The target is the receptor-binding domain of mouse ephrin-A5: ADRYAVYWNSSNPRFQRGDYHIDVCINDYLDVFCPHYEDSVPEDKTERYVLYMVNFDGYSACDHTSKGFKRWECNRPHSPNGPLKFSEKFQLFTPFSLGFEFRPGREYFYISSAIPDNGRRSCLKLKVFVRPTN

The starting antibody Fv, with its heavy (H:) and light (L:) chains each numbered sequentially, is: VH: EVQLVQSGAEVKKPGESLKISCKGSGYELIYEYLGWVRQMPGKGLEWMGLILMAISKTEYSPSFQGQVTISADKSITTAYLQWSSLKASDTAMYYCARTGTLLFPDEFSWGQGTLVTVSS VL: DIVMTQTPLSSPVTLGQPASISCRSSQSLLYSNGNNYLSWLQQRPGQPPRLLIYEASNRASGVPDRFSGSGAGTDFTLKISRVEAEDVGVYYCMQTLQRPLTFGGGTKVEIK

Predicted starting complex, target first:
Amino acid sequence: ADRYAVYWNSSNPRFQRGDYHIDVCINDYLDVFCPHYEDSVPEDKTERYVLYMVNFDGYSACDHTSKGFKRWECNRPHSPNGPLKFSEKFQLFTPFSLGFEFRPGREYFYISSAIPDNGRRSCLKLKVFVRPTN
Amino acid sequence: EVQLVQSGAEVKKPGESLKISCKGSGYELIYEYLGWVRQMPGKGLEWMGLILMAISKTEYSPSFQGQVTISADKSITTAYLQWSSLKASDTAMYYCARTGTLLFPDEFSWGQGTLVTVSS
Amino acid sequence: DIVMTQTPLSSPVTLGQPASISCRSSQSLLYSNGNNYLSWLQQRPGQPPRLLIYEASNRASGVPDRFSGSGAGTDFTLKISRVEAEDVGVYYCMQTLQRPLTFGGGTKVEIK
């Protein structure tokens, strides 16, 4: 199983191009690394985000409010153990009725909203394609 | 478009075994939940259980646990519902269905149904 | 198991008039994402069921706009604004929040 690291910050050039995507297989992992700063950086100068899984319309419009699923909060920019890290396993089955189950040949979408919300969308977004089986 | 084609109607006697089938139109269906629904004559719909063919994972509704066996042959994209010993109360229409998921809640497909009649 | 209760059992309706069907669940169907996991199915005579409404209020593809769903939590309603002859059949609510999936008892809509 492969692991894909995504550093979720606005200075990441993959996000600056607006077409960040990864292609994964079933049972691979996504590791999201939150922004992290030295203690000397004031909190109001740090990036902080809430991350959502959304449908295609939410991804296109950068809009989590109608159909988004809150996934993770990047709210510890000075965590003493380094950046917060959140992982997604692209698994076919979960024992939970509404757990996230992933299917070969389908696309999945993640977006973020800024903390605090500044009245405009800060649109960092990621597309994940799960490869079809042979 | 997903199509589910079920085996034909069955007339059986109490105590006999039976295995009915539901064949899907595409191999990608092995990654979808396929379920079985019972409709007794003049009655409503009852969820019996489901299978994820790719990993042979089954879940049964409690009232059907131990009463039937759900299985699959993923090489031919076919799910099965099986009784070891039929009862007259098993007389019903049986549907197979593909259910939606959290992210694709409108992806439902239903088979045409298999009428099972159990009488002496 | 989540118990689903439908009323009425039968709804005879004059052609062109509205019909309203209620569904009550034994537990809230509201998930933490703000969606209610309640679907409505239509079963015409002699046919398998088909999906009309998902997530309480969203029409499935190909479903006429005379069908609408509303409600939240434990109380849900399906409305047909003007009943047509093709709308004759039995309507079921179904919860999709947790396994096992469960159905309401059905409501028969017929032209009087």

Every structure and binding effect here comes from computation, not measurement.

Should the H:Glu32Asp mutant be considered a downgrade from the starting design?

No, it is predicted to be a lateral move. The substitution shortens an acidic side chain in CDR-H1 while keeping its charge. Neither version can be placed reliably on the target, and the starting design remains the current lead.

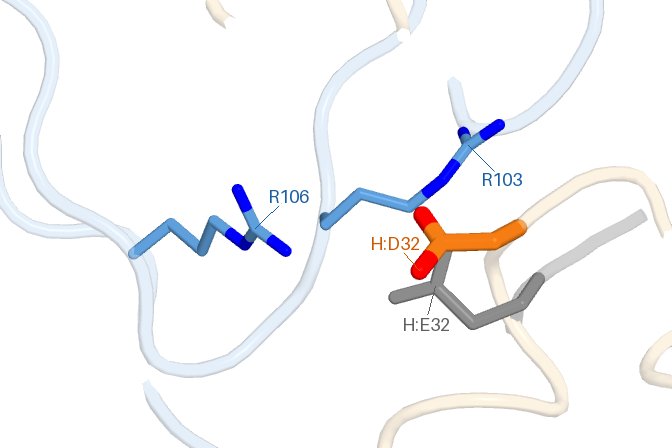
H:Glu32Asp is shown with the old side chain in gray, the new one in orange and the target's Arg103 and Arg106 in blue. These views use one predicted model apiece and draw its polar contacts as dashes; the text counts only contacts that most of the models share.

Were the binder to carry H:Leu102Gly and L:Asn33Asp, how would it fare?

Worse than the current lead, by prediction. CDR-H3 loses a hydrophobic side chain and CDR-L1 gains a negative charge. This mutant cannot separate the two effects, and both substitutions are dropped.

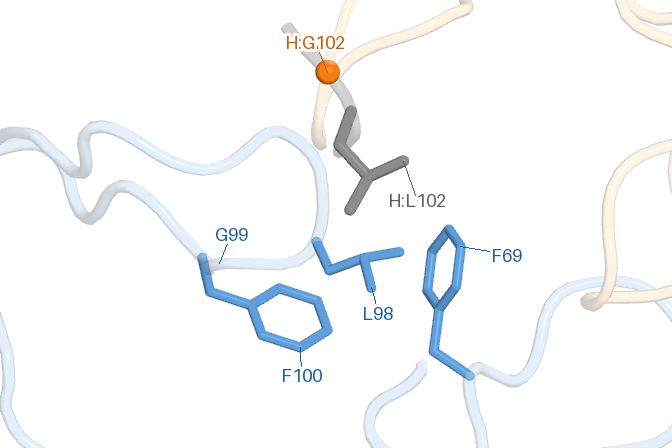
H:Leu102Gly is shown with the target's Phe69, Leu98, Gly99 and Phe100.

Would H:Tyr33Glu make the binder better?

Probably not; it is computed to be worse. An acid replaces an aromatic ring in CDR-H1, but there are no dependable contacts to explain the decline.

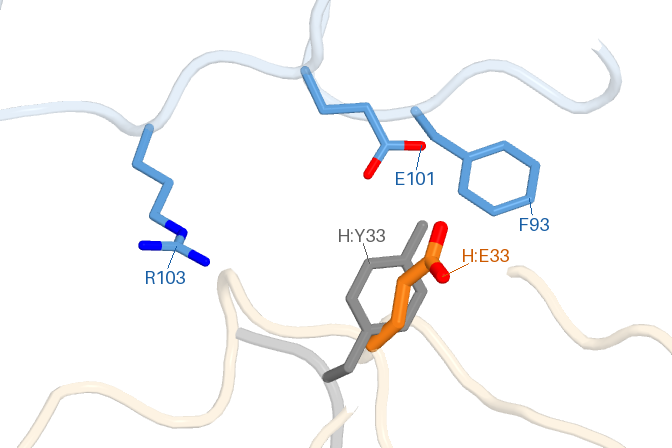
H:Tyr33Glu appears with the target's Phe93, Glu101 and Arg103.

Is binding gained or reduced with H:Glu107Arg?

Predicted binding is reduced. The substitution reverses a charge in CDR-H3. An acid may suit this position better, although the binding geometry is still uncertain.

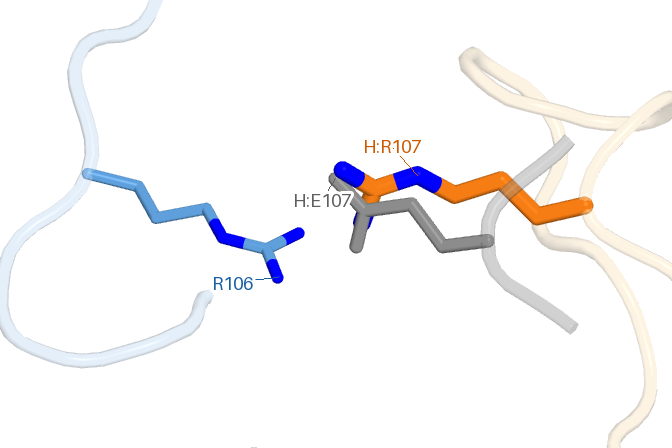
H:Glu107Arg is drawn with the target's Arg106.

What happens to binding if we introduce L:Asn33Asp alone?

Predicted binding stays put, again without a trustworthy structure of the complex. Since this CDR-L1 acid makes little difference by itself, H:Leu102Gly is the likelier cause of the earlier double mutant's decline.

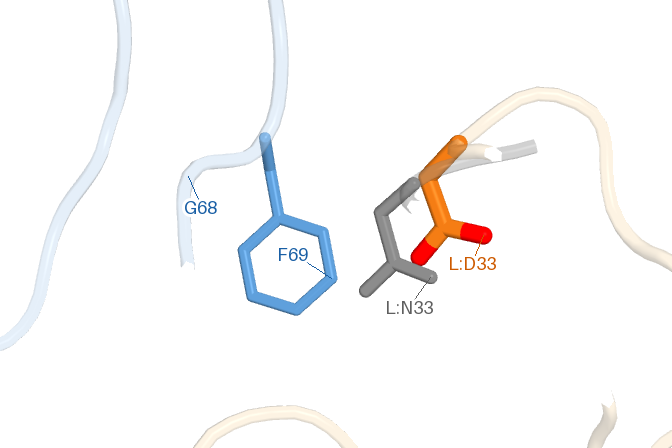
L:Asn33Asp is shown with the target's Gly68 and Phe69.

Is L:Thr96Leu a step down from the current lead?

No, it is modelled as a sideways step. A small polar residue in CDR-L3 becomes larger and hydrophobic, yet the binder's placement stays unresolved. No substitution has been kept so far.

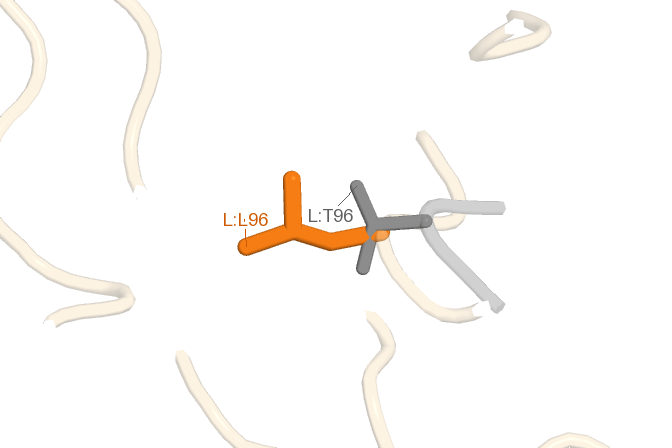
L:Thr96Leu appears with no target residue near enough to be drawn.

How would a binder with H:Glu28Thr and H:Leu103Phe compare?

It is predicted to fare better, and it becomes the current lead. The complex now has a credible structure, with H:Phe103 of CDR-H3 nestled against the target's Met53, Phe69, Phe100 and Tyr108 (target residues carry no prefix). In CDR-H1, H:Thr28 makes no consistent target contact. A phenyl ring plausibly suits this aromatic patch, but the gain belongs to the pair, and both are carried forward.

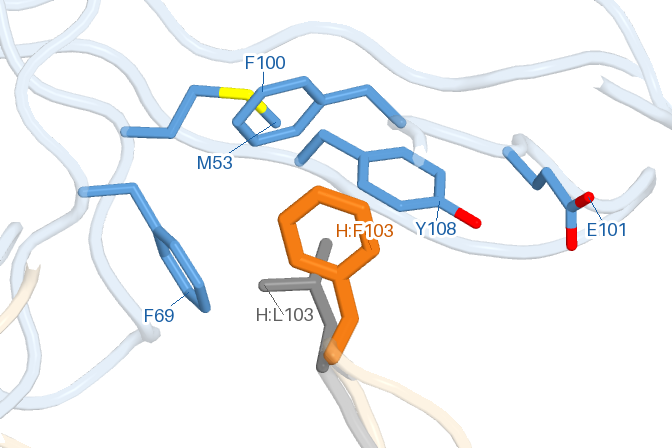
H:Leu103Phe is drawn with the target's Met53, Phe69, Phe100, Glu101 and Tyr108.

Would H:Tyr33His improve the binder?

Probably, yes: the predicted gain is large, and this mutant becomes the current lead. In CDR-H1, tyrosine lies against Phe93 and Glu101 and hydrogen-bonds to the latter, whereas histidine keeps only the hydrogen bond. Elsewhere, H:Glu59 reaches Phe93, L:Asn33 meets Lys67 and bonds to its backbone, and H:Glu32 loses a salt bridge with Arg106. The smaller ring may let both chains settle more favorably.

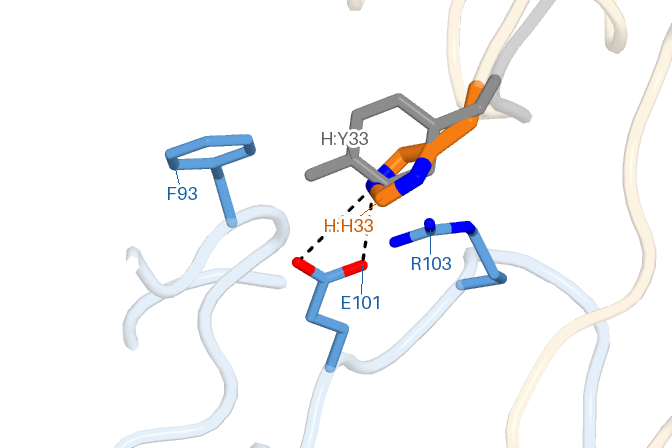
H:Tyr33His is shown with the target's Phe93, Glu101 and Arg103.

Does L:Asn33Ser strengthen or weaken binding?

It weakens predicted binding. Serine touches Phe69 but gives up asparagine's packing and backbone hydrogen bond at Lys67, perhaps because it is too short. L:Asn35 also leaves Lys67, and H:Ile55 leaves Phe93.

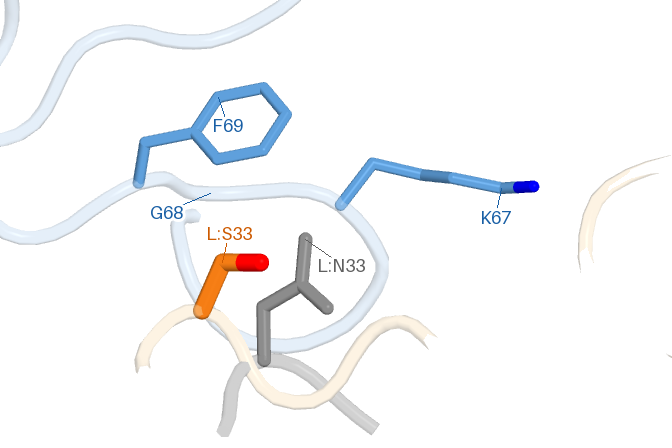
L:Asn33Ser appears with the target's Lys67, Gly68 and Phe69.

Suppose we introduce H:Phe104Trp: what happens to binding?

Computed binding falls sharply. The larger CDR-H3 ring keeps phenylalanine's contacts with Arg106 and Tyr108 and adds Arg103, while new polar contacts form elsewhere. However, H:Tyr31 parts from Leu92, and both H:Ile55 and H:Glu59 part from Phe93. The extra bulk may lever the heavy chain away from that hydrophobic surface.

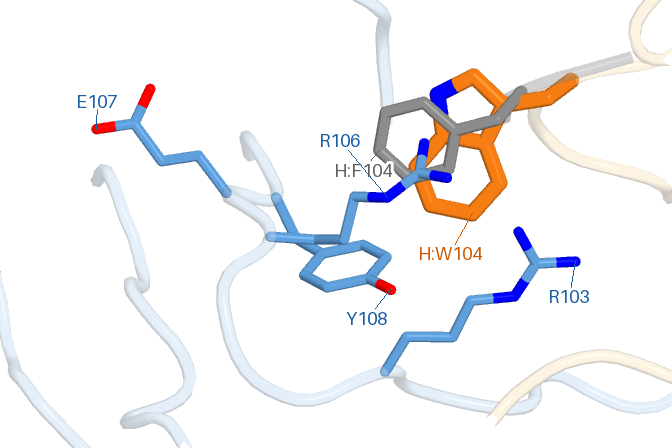
H:Phe104Trp is drawn with the target's Arg103, Arg106, Glu107 and Tyr108.

Does H:Phe103Met count as a downgrade?

Yes, a predicted downgrade. Methionine retains the ring's contacts with Met53, Val54 and Phe69 and adds Asn55, but loses Phe100 and Tyr108. Its neighbor H:Leu102 also loses Phe100. A flexible hydrophobic chain seems a poor stand-in for a flat ring among these aromatics.

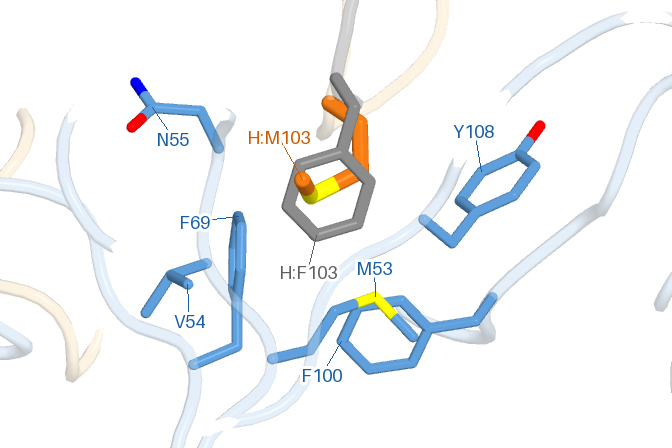
H:Phe103Met is shown with the target's Met53, Val54, Asn55, Phe69, Phe100 and Tyr108.

How would the binder fare with L:Tyr31Phe?

It is expected to be on par with the current lead, which stays unchanged. Either CDR-L1 ring rests on Phe69 and Leu98, suggesting that the hydroxyl is dispensable. Other shifts may offset one another: L:Asn33 lets go of Lys67, for example, while L:Arg99 gains packing against Ser97.

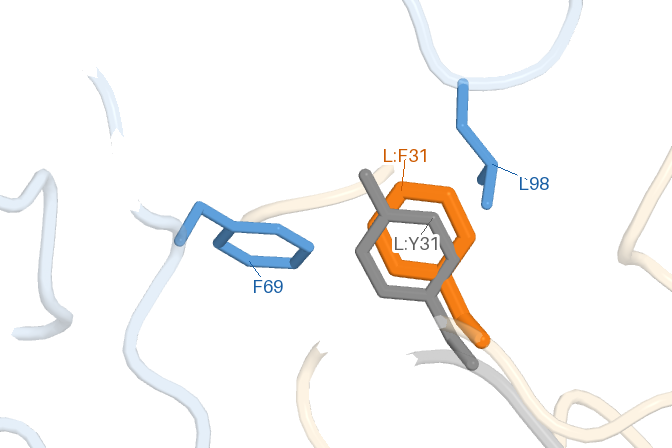
L:Tyr31Phe appears with the target's Phe69 and Leu98.

Would L:Asn33Asp together with L:Tyr37Phe make the binder better?

Probably not; the prediction is worse. L:Asp33 touches Phe69 instead of Lys67, and its charged side chain cannot donate a hydrogen bond as asparagine's does. Also in CDR-L1, L:Phe37 loses tyrosine's contact with Leu98 and only grazes Phe69. Either could be responsible, since the neutral result for L:Asn33Asp came in a design with no settled interface.

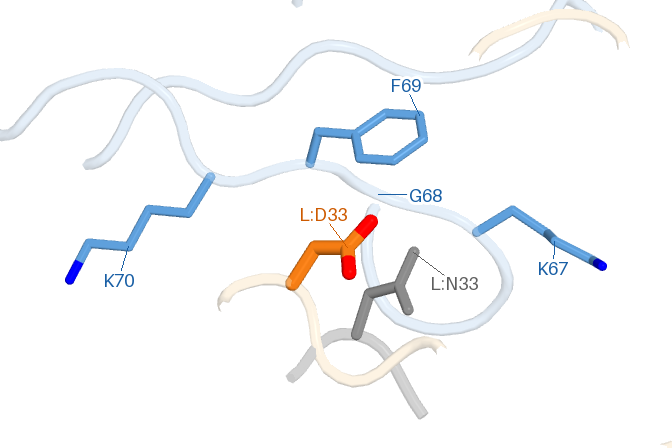
L:Asn33Asp is drawn with the target's Lys67, Gly68, Phe69 and Lys70.

Is binding gained or lost with H:Lys57Tyr?

Predicted binding is reduced. Both side chains lie against Phe93 from CDR-H2, so the ring finds no new partner. Although some contacts form elsewhere, H:Glu59 loses Phe93, H:Phe104 loses Tyr108 and L:Asn33 loses its hydrogen bond to Lys67. Accommodating the ring may disturb the wider fit.

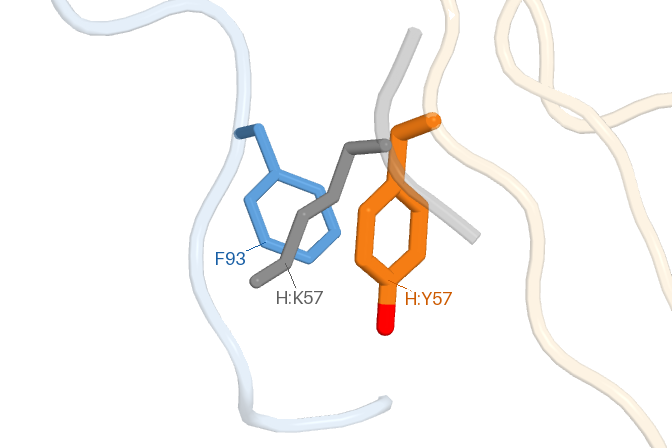
H:Lys57Tyr is shown with the target's Phe93.

What does introducing L:Leu97Phe do to binding?

Predicted binding increases, and this mutant becomes the current lead. The CDR-L3 residue contacts Leu98 before and after, while H:Ile55 slips off Phe93. A broader ring may cover the target's leucine more fully, but the contacts alone do not explain the gain.

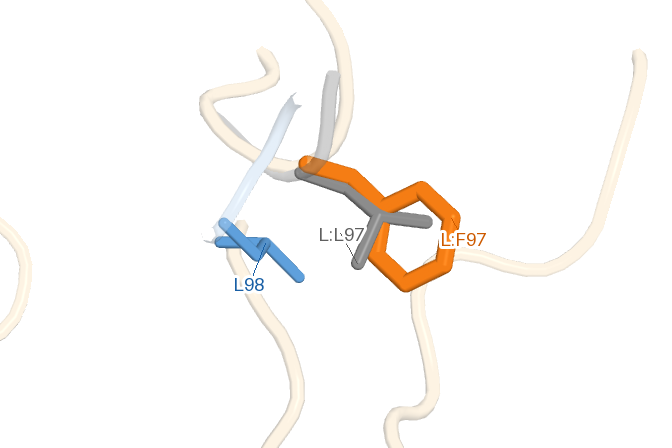
L:Leu97Phe appears with the target's Leu98.

Should H:Phe103Leu be regarded as a downgrade?

Yes, it is predicted to be a severe one. Leucine still reaches Met53, Phe69, Phe100 and Tyr108 but misses Val54, and L:Tyr37 comes away from Leu98. This reversal isolates one half of the earlier pairing with H:Glu28Thr, supporting the inference that the phenyl ring drove that gain by filling the patch better.

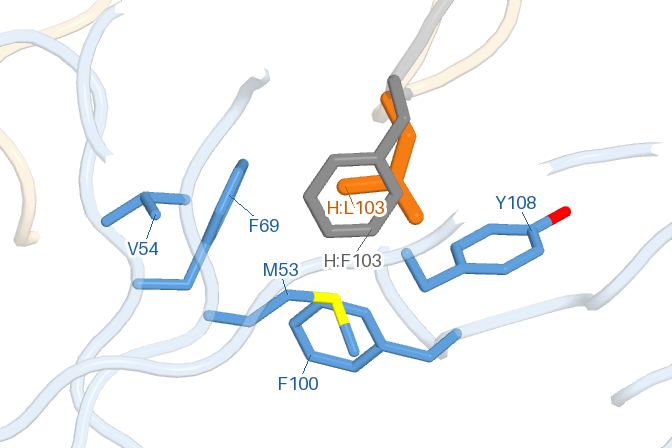
H:Phe103Leu is drawn with the target's Met53, Val54, Phe69, Phe100 and Tyr108.

Were the binder to carry H:Phe103Tyr, how would it compare?

It is modelled as far worse than the current lead. Tyrosine keeps Met53, Phe100 and Tyr108 but loses Val54 and Phe69. H:Leu102 also leaves Leu98, and the salt bridge from L:Arg99 to Glu101 breaks. The hydroxyl probably fits poorly in these nonpolar surroundings and displaces the ring.

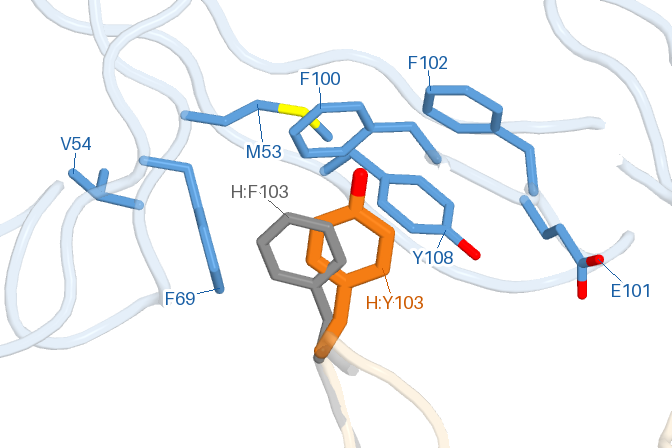
H:Phe103Tyr is shown with target residues including Met53, Val54, Phe69, Phe100 and Tyr108.

The best design overall carries H:Glu28Thr, H:Tyr33His, H:Leu103Phe and L:Leu97Phe: VH: EVQLVQSGAEVKKPGESLKISCKGSGYTLIYEHLGWVRQMPGKGLEWMGLILMAISKTEYSPSFQGQVTISADKSITTAYLQWSSLKASDTAMYYCARTGTLFFPDEFSWGQGTLVTVSS VL: DIVMTQTPLSSPVTLGQPASISCRSSQSLLYSNGNNYLSWLQQRPGQPPRLLIYEASNRASGVPDRFSGSGAGTDFTLKISRVEAEDVGVYYCMQTFQRPLTFGGGTKVEIK

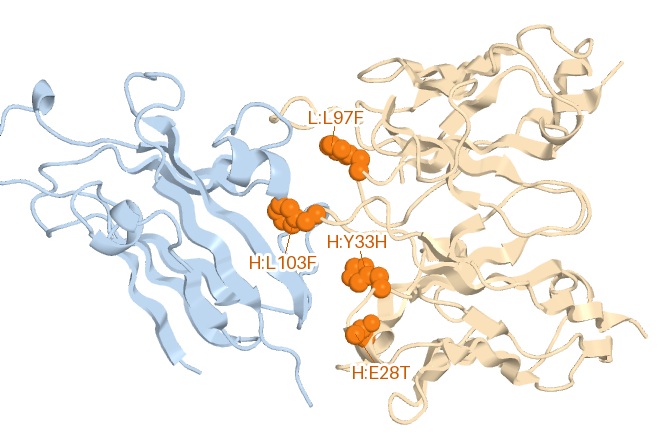
The whole final complex is shown with the target in pale blue, the binder in pale orange and the side chains that differ from the start as orange spheres.

The predictions favor a hydrophobic core built on phenylalanine at H:103, set against Met53, Val54, Phe69, Phe100 and Tyr108 and flanked by H:Leu102 and H:Phe104. They also favor aromatic rings around Leu98, supplied by L:Tyr37, L:Phe97 and either tyrosine or phenylalanine at L:31. H:Tyr31, H:Leu52, H:Lys57 and H:Glu59 together cover Leu92 and Phe93.

Around that core, the preferred polar residues are a compact histidine at H:33 for Glu101 and asparagine at L:33 for the backbone of Lys67 and Gly68. In the final model, salt bridges join H:Glu107 to Arg106, L:Glu55 to Lys67 and L:Arg99 to Glu101.

The predictions argue against leucine, methionine or tyrosine at H:103, tryptophan at H:104, tyrosine at H:57 and serine at L:33. With less structural support, they also disfavor glutamate at H:33, arginine at H:107 and probably glycine at H:102. Extra polar contacts do not appear to repay a disturbed hydrophobic fit.